# Designing a minibinder for bacterial nucleoid protein HU beta subunit

Target sequence: MNKNELIEAIAEKTNFSKAQAGRTVTALTETITEVLQKGDSISLPGFGTFEVRERSERTGRNPKTGENLTIKAAKVPAFKPGATLKAAVNEKA

Starting binder sequence: MESEKERIRREAAELERRMRALLRRTDPNSDAYAIRSLMFSIFGQVLKKGDPDLLRRAKEFVDDAEAQ

Here is the predicted structure of the unmutated complex.
Amino acid sequence: MNKNELIEAIAEKTNFSKAQAGRTVTALTETITEVLQKGDSISLPGFGTFEVRERSERTGRNPKTGENLTIKAAKVPAFKPGATLKAAVNEKA
Amino acid sequence: MESEKERIRREAAELERRMRALLRRTDPNSDAYAIRSLMFSIFGQVLKKGDPDLLRRAKEFVDDAEAQ
Repeated sequence: MNKNELIEAIAEKTNFSKAQAGRTVTALTETITEVLQKGDSISLPGFGTFEVRERSERTGRNPKTGENLTIKAAKVPAFKPGATLKAAVNEKA
Repeated sequence: MESEKERIRREAAELERRMRALLRRTDPNSDAYAIRSLMFSIFGQVLKKGDPDLLRRAKEFVDDAEAQ
């Protein structure tokens, strides 16, 4: 399922126009992006939390040469699923 | 004279009242209510941060929803 298909699904469920559903999805994704850009996290009740994790600089190994590699530190956006979502994924009809 | 922080808090409080009013006139049994309720829960967290950029984004969403 891509973004346009998600927008159409939301419009059908809510009776929003496709344009209104599109603006809702855009507001959601852009707000989450801005919160994470500012180094903060945001929780969606019943779903999970979007956060930024820091990956430490570390040394790996080139498996062909045995030489050490430096893997650069980075900030990584991440999603921490909540208990309700985890349970729903394991539920079967 | 109102400080910037006090203005942001006042504007956030007004926006929160507008969100609640919009939910009250939305059919509580509809999926539209569920979506708006979720979005307003998100913006409630955002407004607590006191960040002017996030306040502006929340205001834009509420303005659009009220125009519907």

All structures and outcomes here are computed predictions, untested by experiment.

## 1. F43Y + L54Y

What do tyrosines in binder helices 2 and 3 do?

Result: Predicted binding is improved, and both mutations enter the parent sequence. The starting binder has no reliable placement, whereas Tyr43 now hydrogen-bonds to target Thr31. Tyr54 lies against target Glu34, Val35 and Lys38 and hydrogen-bonds to Asp40. Rings bearing hydroxyls plausibly suit this partly polar surface.

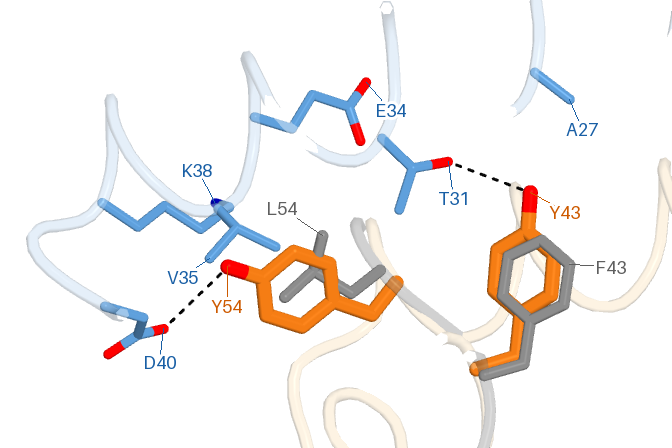
F43Y + L54Y near target Thr31, Glu34, Val35, Lys38 and Asp40, with old side chains gray, new ones orange and target residues blue. Only one of the repeated predictions is pictured each time, with dashes for its possible hydrogen bonds; the text counts only contacts that most of the models share.

## 2. R36T

Can threonine replace arginine in helix 2?

Result: Predicted affinity falls sharply. Binder Arg36 only grazes target Phe16 and Gln20, yet the mutant has no dependable pose. Such light contacts do not explain the loss.

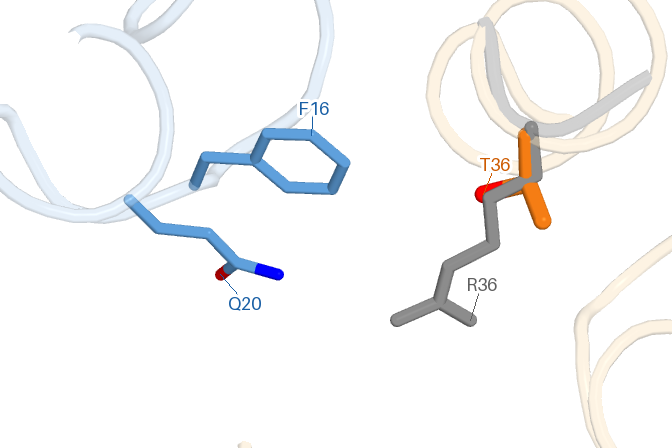
R36T beside target Phe16 and Gln20.

## 3. D31Y + D64K

What happens when helices 2 and 3 each lose an aspartate?

Result: The mutant is much less likely to bind, by the model, and its placement becomes uncertain. In the parent sequence, Asp31 forms a salt bridge with target Lys13, and Asp64 with target Arg23. Tyrosine removes one negative charge and lysine reverses the other, so either could be responsible.

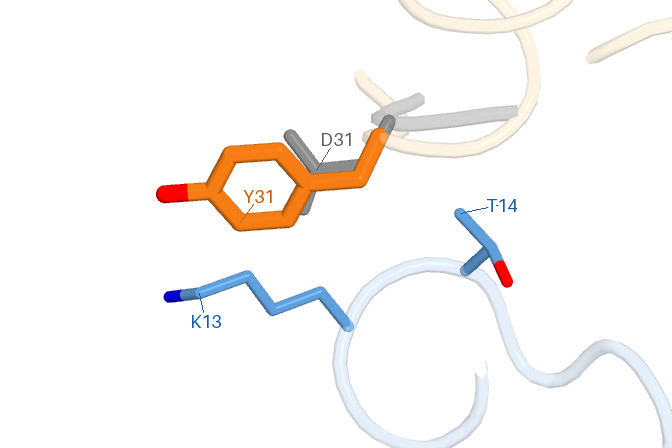
D31Y beside target Lys13 and Thr14.

## 4. D31E + Q45R

How do two longer side chains fare in helix 2?

Result: Predicted binding is greatly reduced, with no trustworthy pose. Glutamate keeps Asp31's charge but may fit less well beside target Lys13 and Thr14. Arginine replaces Gln45, which touches target Ile42 and hydrogen-bonds to the Ser43 backbone. The two effects cannot be separated.

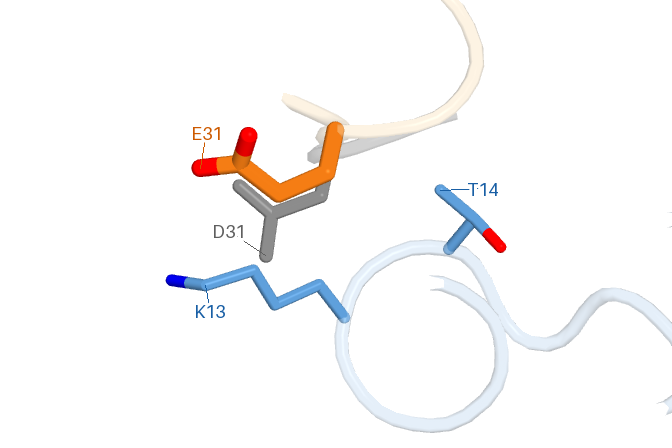
D31E beside target Lys13 and Thr14.

## 5. L38F

Does an aromatic ring suit this helix 2 position?

Result: Predicted affinity decreases. Binder Leu38 touches target Leu44, and phenylalanine reaches Leu28 too. However, binder Asp31 loses contact with target Thr14, and binder Lys49 loses its salt bridge to target Asp40. The extra bulk may shift the helix.

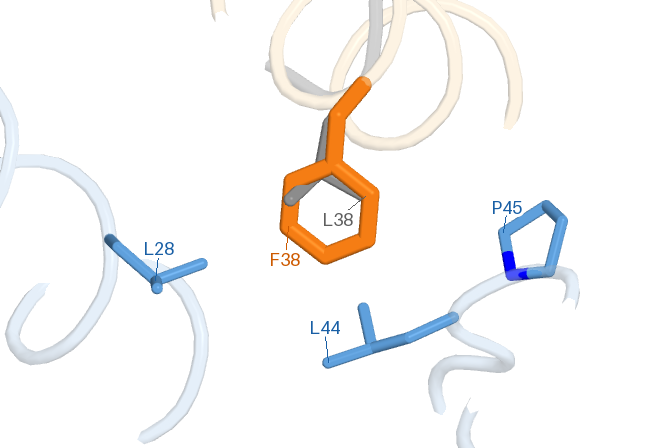
L38F among target Leu28, Leu44 and Pro45.

## 6. Q45N + R56Q

What follows from shortening a side chain in each of helices 2 and 3?

Result: This is a far poorer predicted binder, and the model cannot place it confidently. Asparagine may be too short to keep Gln45's hydrogen bond to the target's Ser43 backbone. Binder Arg56 has no consistent target contact, but its replacement could also matter.

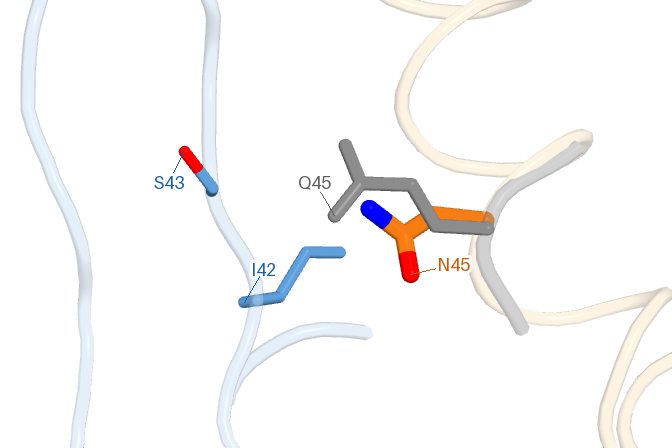
Q45N beside target Ile42 and Ser43.

## 7. F61Y + Q68S

What do hydroxyls in helix 3 and at the C-terminus bring?

Result: Predicted affinity rises, and both mutations are kept. Binder Ser68 retains glutamine's contact with target Gln20 and adds a hydrogen bond. Binder Phe61 rests against target Thr24 and Ala27, while tyrosine only brushes Ala27. The new bond may help, but neither mutation is tested alone.

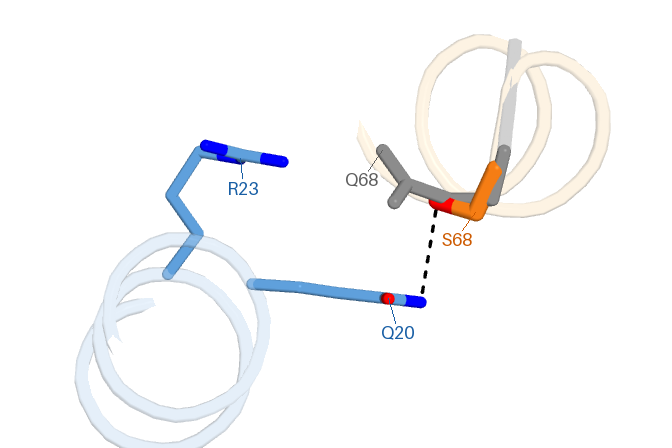
Q68S beside target Gln20 and Arg23.

## 8. G50E

Can glutamate replace glycine in the loop between helices 2 and 3?

Result: The mutant is a better predicted binder and becomes the parent sequence. Neither residue contacts the target consistently, so the gain has no direct explanation at the interface.

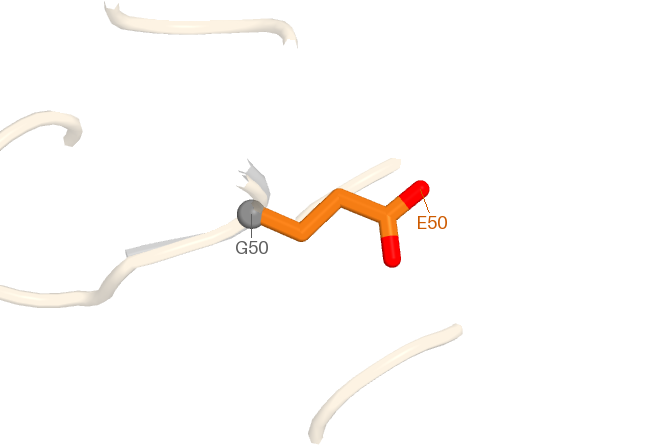
G50E, with no target residue close enough to draw.

## 9. S41D + D51N

What if helix 2 gains a negative charge and the following loop loses one?

Result: Predicted binding is reduced. Binder residue 41 touches target Pro45 as either serine or aspartate. Neutral Asn51, however, loses Asp51's salt bridge to target Lys38, a plausible cause.

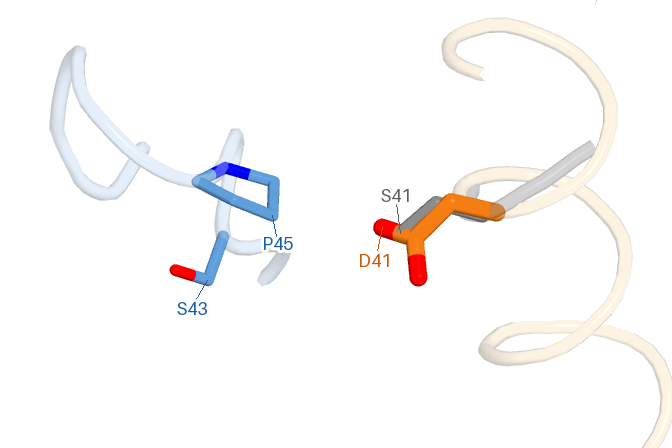
S41D beside target Ser43 and Pro45.

## 10. Y54N + R57N

How does helix 3 fare with two asparagines?

Result: Predicted affinity falls steeply. Binder Asn54 gives up tyrosine's broad contact and hydrogen bond, merely skimming target Lys38. Asn57 loses arginine's salt bridges to target Glu30 and Glu34, and binder Tyr43 also parts from target Thr31. New helix 2 contacts with target Phe16 and Thr31 evidently do not compensate.

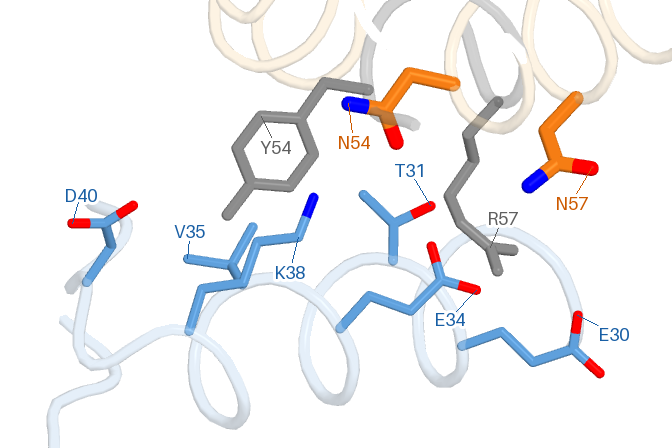
Y54N + R57N near target Glu30, Thr31, Glu34, Val35, Lys38 and Asp40.

## 11. Y43T + D53N

What do threonine in helix 2 and asparagine in helix 3 change?

Result: By the model, the mutant is far less likely to bind. Binder Thr43 has a hydroxyl but apparently lacks tyrosine's reach to target Thr31. Asn53 removes a likely repulsion between Asp53 and target Glu34, but also a salt bridge to target Lys38.

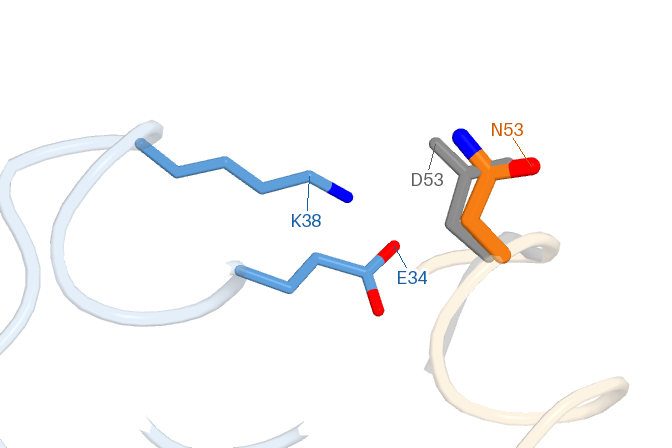
D53N beside target Glu34 and Lys38.

## 12. Y54K

Can lysine stand in for tyrosine in helix 3?

Result: Predicted affinity decreases greatly, and no reliable pose remains. Lysine might seem suited to target Glu34 and Asp40, but target Lys38 is also close. Losing the ring's broad surface probably matters, and charge repulsion may add to it.

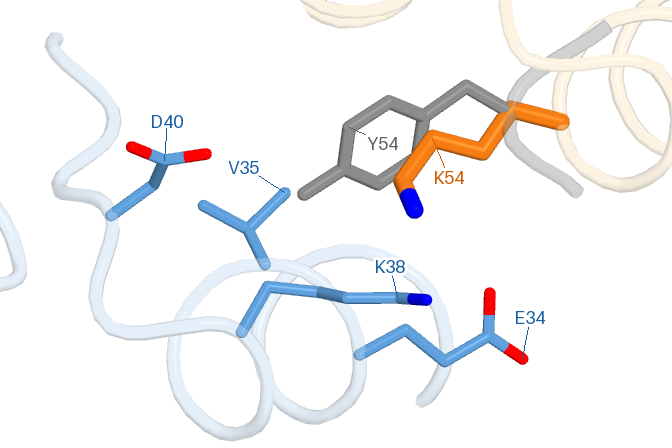
Y54K near target Glu34, Val35, Lys38 and Asp40.

## 13. L38K + I42T

What happens when two hydrophobic helix 2 residues turn polar?

Result: A much poorer predicted binder emerges. Binder Lys38 leaves target Leu44 and only brushes Pro45, while binder Thr42 keeps isoleucine's contacts with target Ile42 and Leu44. Binder Met39 loses target Ala27, and the salt bridge from binder Lys49 disappears. Polar groups probably suit this greasy patch poorly.

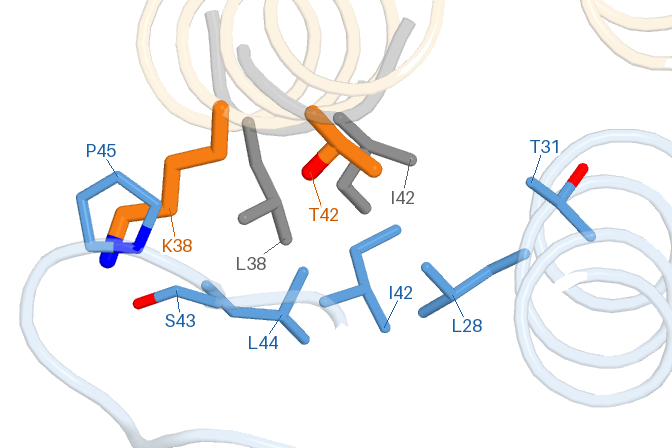
L38K + I42T near target Leu28, Ile42, Leu44 and Pro45.

## 14. F40M

Does methionine work in place of phenylalanine in helix 2?

Result: Predicted affinity increases, and the mutation joins the parent sequence. Neither side chain has a lasting target contact, but binder Arg36 now settles against target Phe16. This suggests an indirect effect, perhaps through the binder's internal packing.

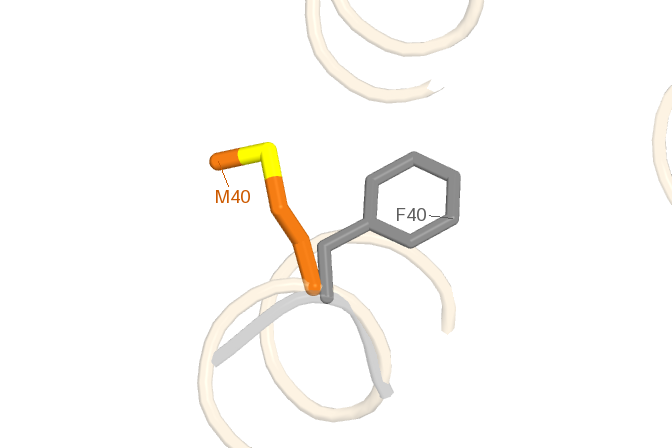
F40M, with no target residue close enough to draw.

## 15. A32H + R57N

What do histidine in helix 2 and asparagine in helix 3 do?

Result: Predicted binding is strongly reduced, leaving the pose uncertain. Histidine may crowd target Phe16, where small Ala32 fits. Asn57 again removes the charge that pairs with target Glu30 and Glu34, though R57N is never tested alone.

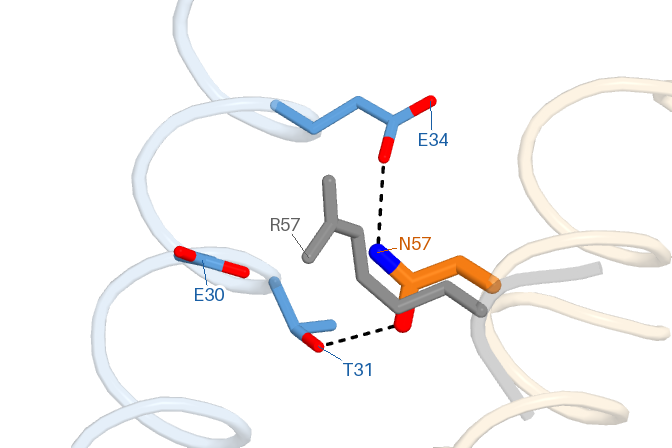
R57N beside target Glu30, Thr31 and Glu34.

## 16. I35Q

Can glutamine replace isoleucine in helix 2?

Result: Predicted affinity falls substantially. Binder Ile35 lightly touches target Thr14, Phe16 and Thr24. Glutamine presses closer to the latter two, while binder Arg57 loses contact with target Thr31. Partly burying a polar amide may cost more than the added contact returns.

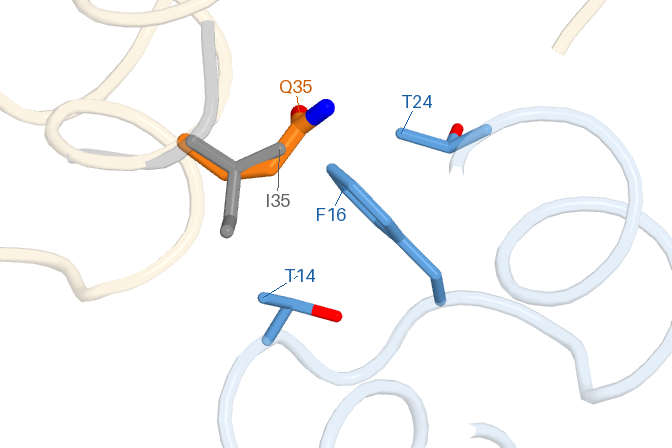
I35Q among target Thr14, Phe16 and Thr24.

## 17. Y54L

What happens when this helix 3 position returns to leucine?

Result: The mutant is less likely to bind, by the model. Binder Leu54 still touches target Glu34 and Lys38 but loses Val35 and the hydrogen bond to Asp40. The drop is smaller than with lysine in an earlier parent sequence, suggesting that nonpolar bulk provides part of tyrosine's benefit.

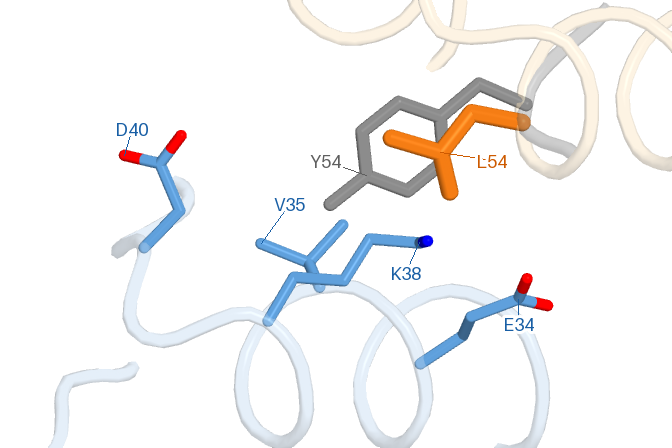
Y54L near target Glu34, Val35, Lys38 and Asp40.

## What this target wants from a binder

The best design is mutant 14, carrying F40M + F43Y + G50E + L54Y + F61Y + Q68S. It is a far better predicted binder than the start, with a confidently modelled interface.

Final binder sequence: MESEKERIRREAAELERRMRALLRRTDPNSDAYAIRSLMMSIYGQVLKKEDPDYLRRAKEYVDDAEAS

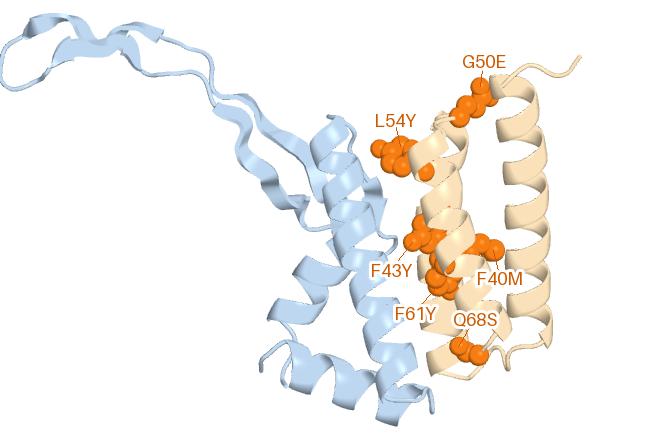
The final complex, with the target pale blue, the binder pale orange and side chains that differ from the start as orange spheres.

The predictions favor a nonpolar face on binder helix 2: Ala32 and Ile35 near target Phe16, Met39 against target Thr24, Ala27 and Leu28, and Leu38 and Ile42 against target Leu44. Tyr54 offers both a broad ring and a hydrogen bond to target Asp40. Binder Tyr43, Gln45 and Ser68 hydrogen-bond to target Thr31, the Ser43 backbone and Gln20, respectively.

They also favor matched charges, although the evidence comes largely from paired mutations. Binder Asp31 meets target Lys13, Asp51 and Asp53 meet target Lys38, and Asp64 meets target Arg23. Binder Lys49 pairs with target Asp40, and Arg57 with target Glu30 and Glu34. Away from the contact surface, Met40 and Glu50 each improve predicted binding.

The model argues against removing these salt bridges, putting polar groups or extra bulk into the nonpolar face, and replacing Arg36 with threonine or Tyr54 with lysine or leucine. As L38F and I35Q show, more contact at one position can accompany lower predicted affinity overall.